The target is ribosomal protein L11 methyltransferase from Gammaproteobacteria, possibly just one domain of the enzyme. The site is the edge of a β-sheet and the largely hydrophobic helical surface beside it, and the binder is a nanobody of 122 residues, numbered sequentially rather than by an antibody scheme. All structures and effects described here come from a model's predictions of the interface, not from measurements.

Target sequence: MVANILAGPLRELAPIISTLPRQGGHLGLSGVLATQADSVAQAYQEQFTLDPVAEKEEWCRITGVKK

Starting nanobody: QVQLQESGGGLVQAGGSLRLSCAASGTTGSINYAGWYRQAPGKERELVAGITRGGGTTYADSVKGRFTISRDNAKNTVYLQMNSLKPEDTAVYYCAVMTIQGGDDVEVDFYWGQGTQVTVSS

Co-folded model of the target and the binder:
Amino acid sequence: MVANILAGPLRELAPIISTLPRQGGHLGLSGVLATQADSVAQAYQEQFTLDPVAEKEEWCRITGVKK
Amino acid sequence: QVQLQESGGGLVQAGGSLRLSCAASGTTGSINYAGWYRQAPGKERELVAGITRGGGTTYADSVKGRFTISRDNAKNTVYLQMNSLKPEDTAVYYCAVMTIQGGDDVEVDFYWGQGTQVTVSS
């Protein structure tokens, strides 16, 4: 159900993308709509310690460190 | 960086067809996903169709059987063939691509086009 939202590819591919950084490695997600920030962050929060979401107008950037 | 240019939108009668094009330029070799999204007034932007680097496709239920996404790797262009158009297909259509770069530090970027208006009259 959630896979059909605007941020679907980021959520759908999260299991694969989350494996790419090594422990202590950094993740950056850019070009995310601010209205979708919580939905996208939810898909990565288990594997990453996420920073507060950085918003600029209608866009946001989500960053974190691999646990 | 990736830049996207959409074309092919316009006004069409119900039952008609349009073909949207999205030409990508810049560092396009890292594109892992491309898709078409649409947004009607007062509604959220929704996925219409997506295509992966490997050629796998995904469609919204509302467009299955009527719309076809494809890509031409030689031209770095993604297409959306829209047949049997209905008034409810009226929206701004956006092309989007996703890039993934890096090793231990990973950067995932979504790039969006400016949008092209599709209007389907009854």

In the starting model, the nanobody's CDR3 runs along the sheet edge, with V106, V108 and F110 making backbone hydrogen bonds to the target's H26, G28 and S30. Y33, in CDR1, rests on the target's P9. Substitutions are always in the nanobody, and each mutant is compared with the parent, the best design up to that point.

The first mutant, D105N in CDR3, is predicted to be neutral. Asparagine lies against the target's H26 and hydrogen bonds to its backbone just as aspartate does, so the negative charge seems dispensable. The starting design remains the parent.

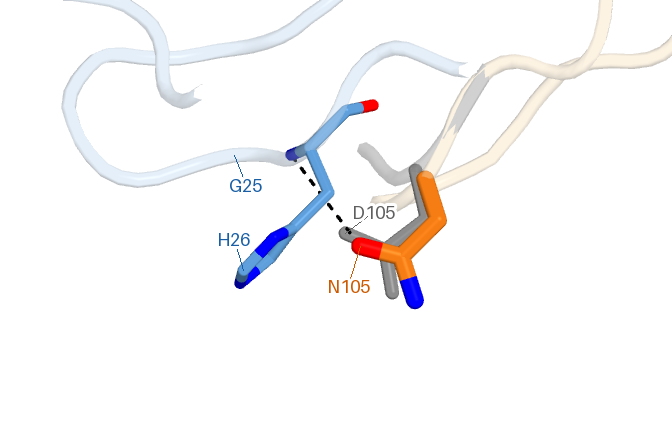
D105N near the target's G25 and H26, with the old side chain gray, the new one orange and target residues blue. Each close-up shows one of several predicted models, with close polar atoms joined by dashes; only those that persist from model to model count as bonds in the text.

Combining D104Y, E107A and V108N, all in CDR3, makes the nanobody less likely to bind, by the model, and no reliable pose emerges. In the parent, D104 touches the target's R22, E107 forms a salt bridge with its R61, and V108 sits against its I17 and L29. Losing the bridge or putting an amide among hydrophobic residues could each be costly, but the effects cannot be separated.

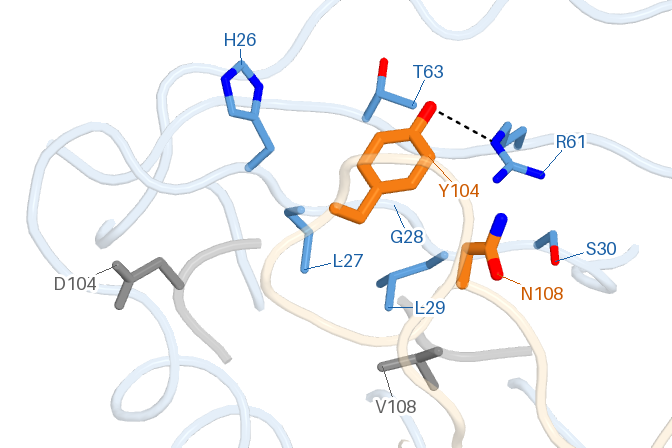
V108N and D104Y with the target's H26 to S30, R61 and T63.

With V106A, predicted affinity holds steady, and the parent stays. Alanine loses valine's contact with the target's L27 but still reaches L20 and P21 and keeps the backbone bonds to H26 and G28. Strand pairing may matter more here than side-chain bulk.

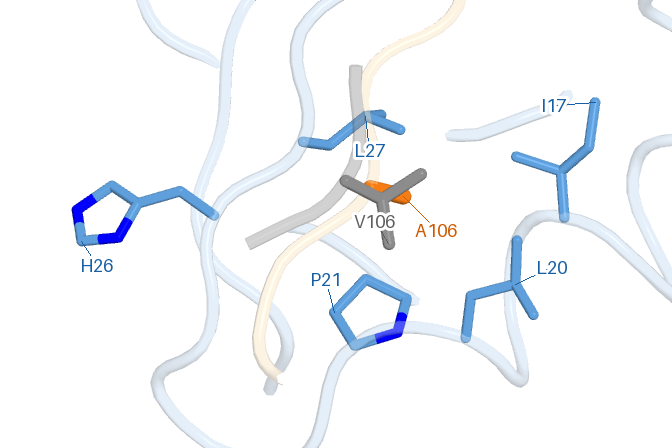
V106A among the target's I17, L20, P21, H26 and L27.

Y33M, D105T and V108I together are predicted to be deleterious, and the model cannot place this mutant with confidence. Methionine removes the ring that lies on the target's P9, threonine adds a branch beside its H26, and isoleucine needs more room against its I17 and L29. Any of these might be responsible.

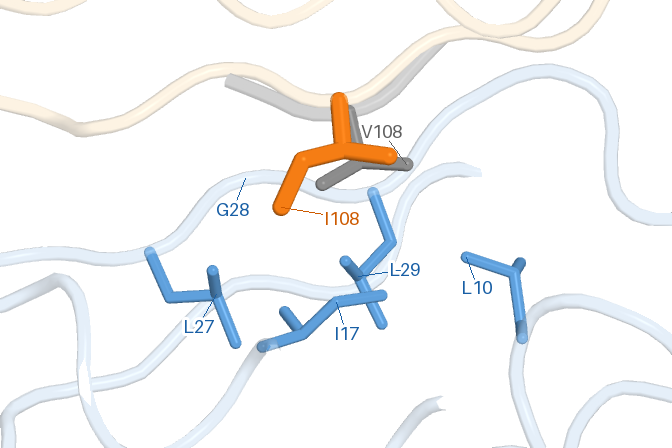
V108I with the target's L10, I17, L27, G28 and L29.

For the CDR3 mutant carrying I100V, V106Y and V108S, predicted affinity falls sharply, again without a dependable pose. Valine shortens the side chain facing the target's I17, tyrosine may crowd its L20 and P21, and serine offers little to its hydrophobic I17 and L29. Every mutant that has lost its pose so far alters V108, which is suggestive, although never with that substitution alone.

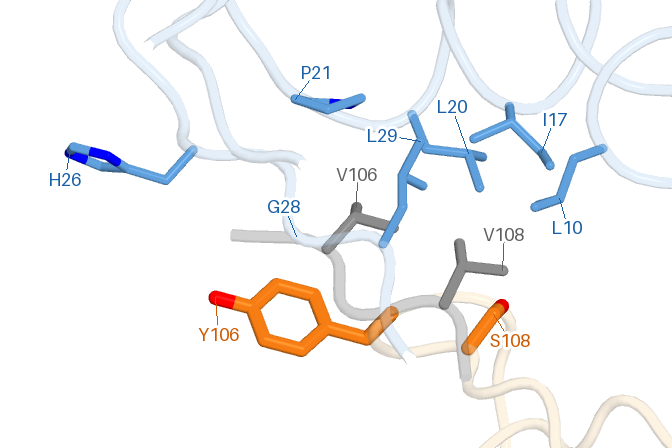
V106Y and V108S laid onto the parent's pose, with target residues including I17, L20, P21 and L29.

I100S on its own is predicted to be neutral and is not kept. Serine gives up the target's I17 and only grazes L20. The nanobody shifts, moving Y33 from the target's P9 to L13 and bringing Y37 onto P9, and these new contacts may offset the loss.

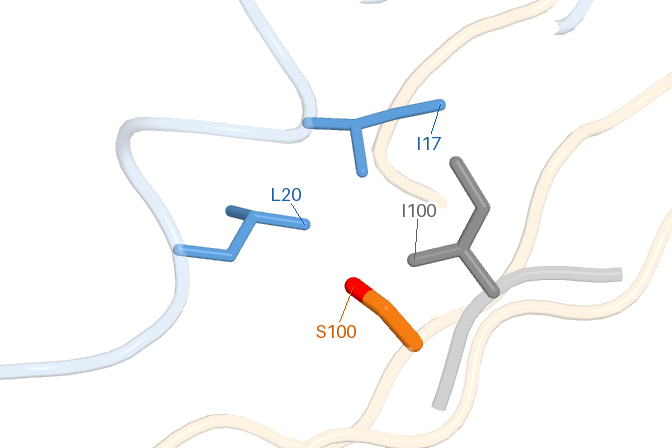
I100S near the target's I17 and L20.

A mutant with T57I, M98L and D105S is about as likely to bind as the parent, by the model. Position 57, in CDR2, has no stable contact either way. Leucine at CDR3 position 98 keeps the target's L10 and L13 and adds P9, while serine preserves the contacts with its H26. The nanobody's E107 loses a hydrogen bond to the target's S30, and the parent is unchanged.

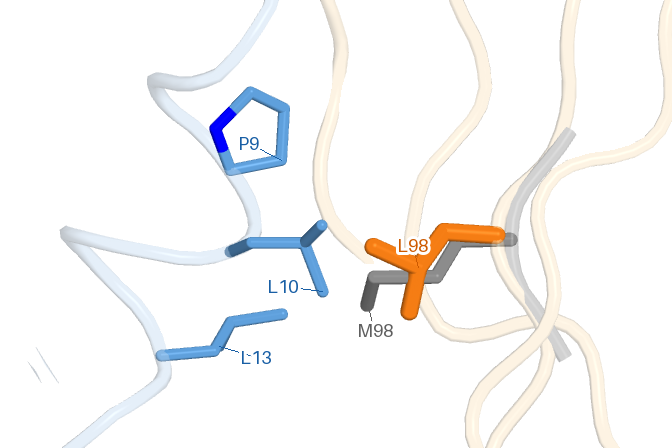
M98L with the target's P9, L10 and L13.

D104H also leaves predicted affinity about where it is. Histidine leaves the target's R22 and merely brushes G24, G25 and H26, which suggests that the R22 contact contributes little in this parent.

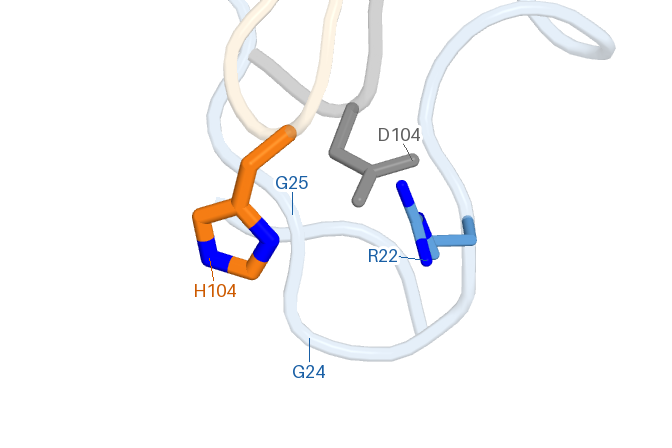
D104H near the target's R22, G24 and G25.

Y33W is predicted to be strongly beneficial and becomes the new parent. Both side chains rest on the target's P9, so the partner is the same. Proline stacks well on aromatic faces, and the broader indole probably covers it more fully.

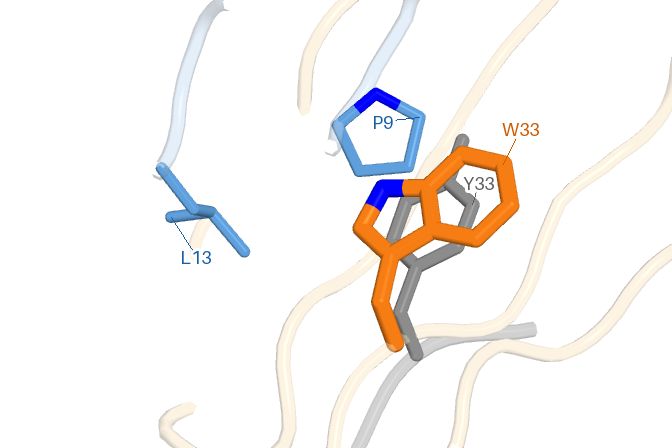
Y33W with the target's P9 and L13.

Adding R53S, D105R and D109T makes binding more likely, by the model, and all three are carried forward. Position 53, in CDR2, is away from the interface, and CDR3 position 109 only skims the target's S30 before and after. Arginine at 105 stays against the target's H26 but loses aspartate's hydrogen bonds. Elsewhere, framework E44 gains the target's T35, while D104 lets go of its R22 and E107 loses the bond to its S30. These contacts do not explain the gain, and no single substitution can be credited.

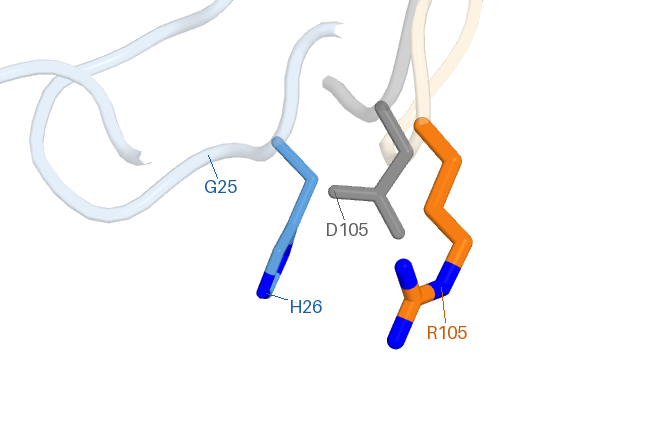
D105R beside the target's G25 and H26.

Predicted affinity rises with V106T, which joins the parent. Threonine has nearly valine's shape and retains both the packing on the target's L20, P21 and L27 and the backbone bonds. The nanobody's D104 returns to the target's R22 and hydrogen bonds to its backbone, while R105 moves off H26. The benefit may therefore come from a small adjustment of the loop.

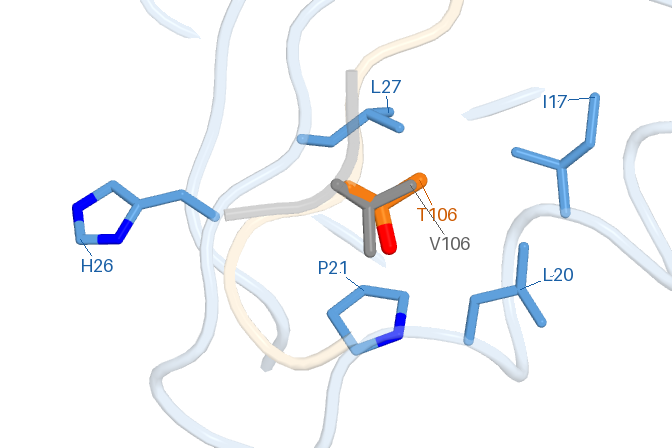
V106T among the target's I17, L20, P21, H26 and L27.

R105L is predicted to be strongly deleterious and is dropped. The contacts would suggest otherwise, since arginine sits near the like charge of the target's R61 and leucine packs against its H26. Aspartate, asparagine, serine and arginine all appear in designs that hold up, so this position may simply prefer a polar side chain.

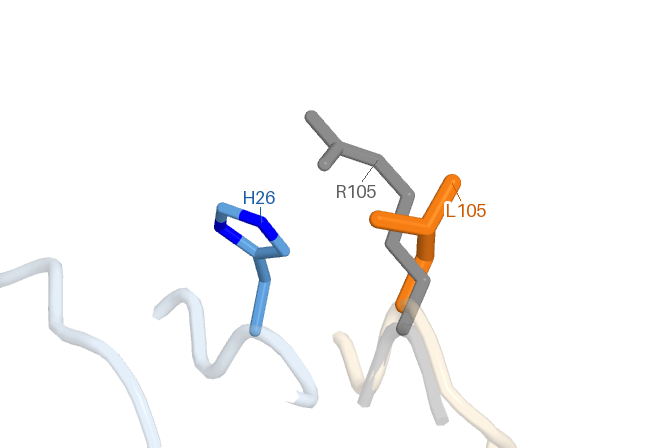
R105L beside the target's H26.

With T58I, Y59V and F110P, the nanobody is much less likely to bind, by the model. The first two, in CDR2, lose faint contacts around the target's L6. Proline at 110 has no backbone NH to donate, and both the pairing with the target's S30 and the packing on its P9 and L10 disappear. The pose shifts, and framework E44, R45 and L47 lose their partners. F110P is the likeliest cause, though it is not tested alone.

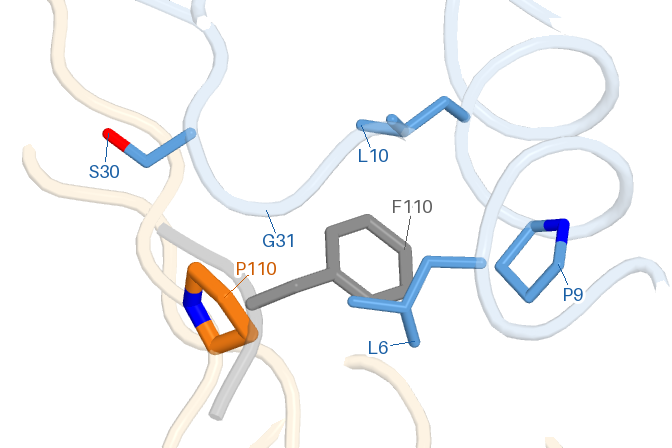
F110P with the target's L6, P9, L10, S30 and G31.

Predicted affinity falls steeply when W33D, T106V and T109E are combined. Aspartate abandons the target's P9 and barely reaches L13, and in the shifted pose the nanobody's M98 loses P9 and L10. Valine keeps threonine's contacts but reverses an earlier gain, and glutamate still only skims the target's S30. Trading the indole for a small charged group plausibly accounts for much of the loss.

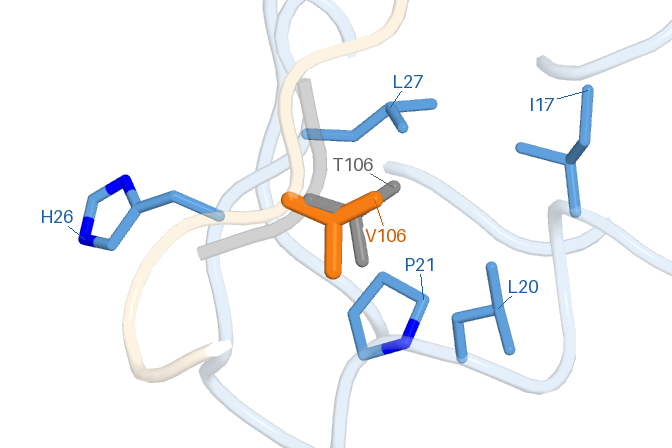
T106V with the target's I17, L20, P21, H26 and L27.

Alone, W33F is predicted to be deleterious, so tryptophan stays. Phenylalanine still lies on the target's P9 but, like tyrosine, offers a single ring, which supports the inference that a broad aromatic face matters.

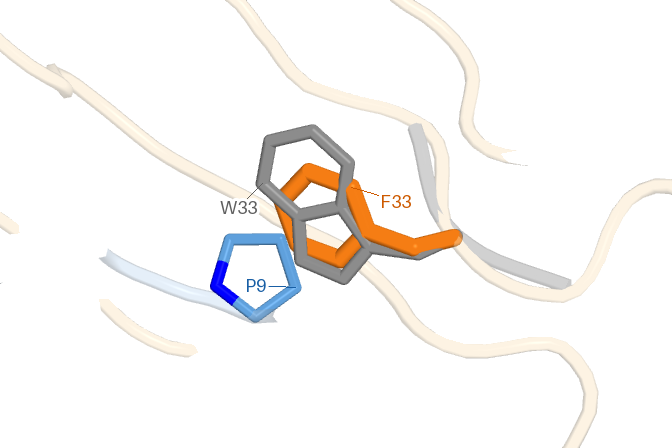
W33F against the target's P9.

G102N, in CDR3, is predicted to be neutral and is not adopted. Asparagine packs on the target's L20, which glycine hardly touches, and the nanobody's T58, D61 and R105 gain contacts with the target's L6, N4 and H26, respectively. However, D104 loses its hold on the target's R22, salt bridge included, and the changes may cancel.

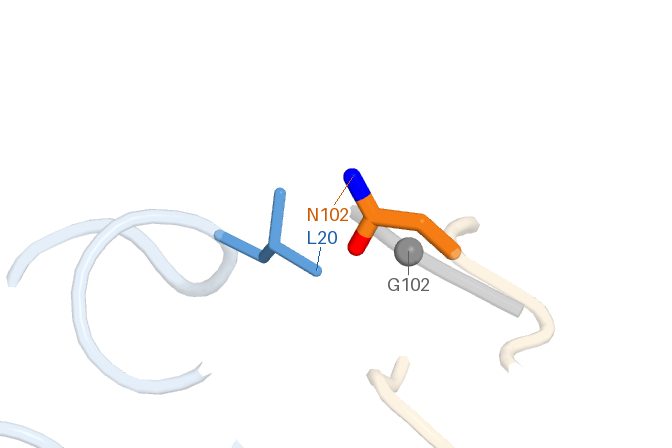
G102N next to the target's L20.

The best design carries Y33W, R53S, D105R, V106T and D109T. By the model, it is far more likely to bind than the starting nanobody, and its interface is predicted with confidence.

Final nanobody: QVQLQESGGGLVQAGGSLRLSCAASGTTGSINWAGWYRQAPGKERELVAGITSGGGTTYADSVKGRFTISRDNAKNTVYLQMNSLKPEDTAVYYCAVMTIQGGDRTEVTFYWGQGTQVTVSS

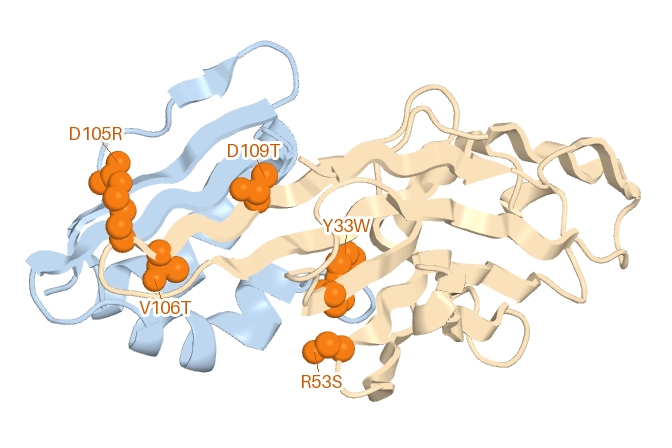
The final complex, with the target pale blue, the nanobody pale orange and side chains that differ from the start as orange spheres.

For this target, the predictions favor a CDR3 strand paired through positions 106, 108 and 110 with the backbone of the target's H26, G28 and S30, together with tryptophan at 33 over its P9. Threonine is the best residue tried at 106, and 105 appears to need a polar side chain. V108 and F110 cover the target's hydrophobic patch and E107 pairs with its R61, so all three are worth keeping, though they are only ever changed alongside other residues. The nanobody's framework, including R45, L47 and W112, extends the interface over the target's L6, L33 and W59, while positions 100, 102 and 104 tolerate the single substitutions tried. The predictions argue against a smaller ring at 33 and leucine at 105 and, less directly, against a charge at 33, a bulky residue at 106, a polar one at 108 or proline in the paired strand.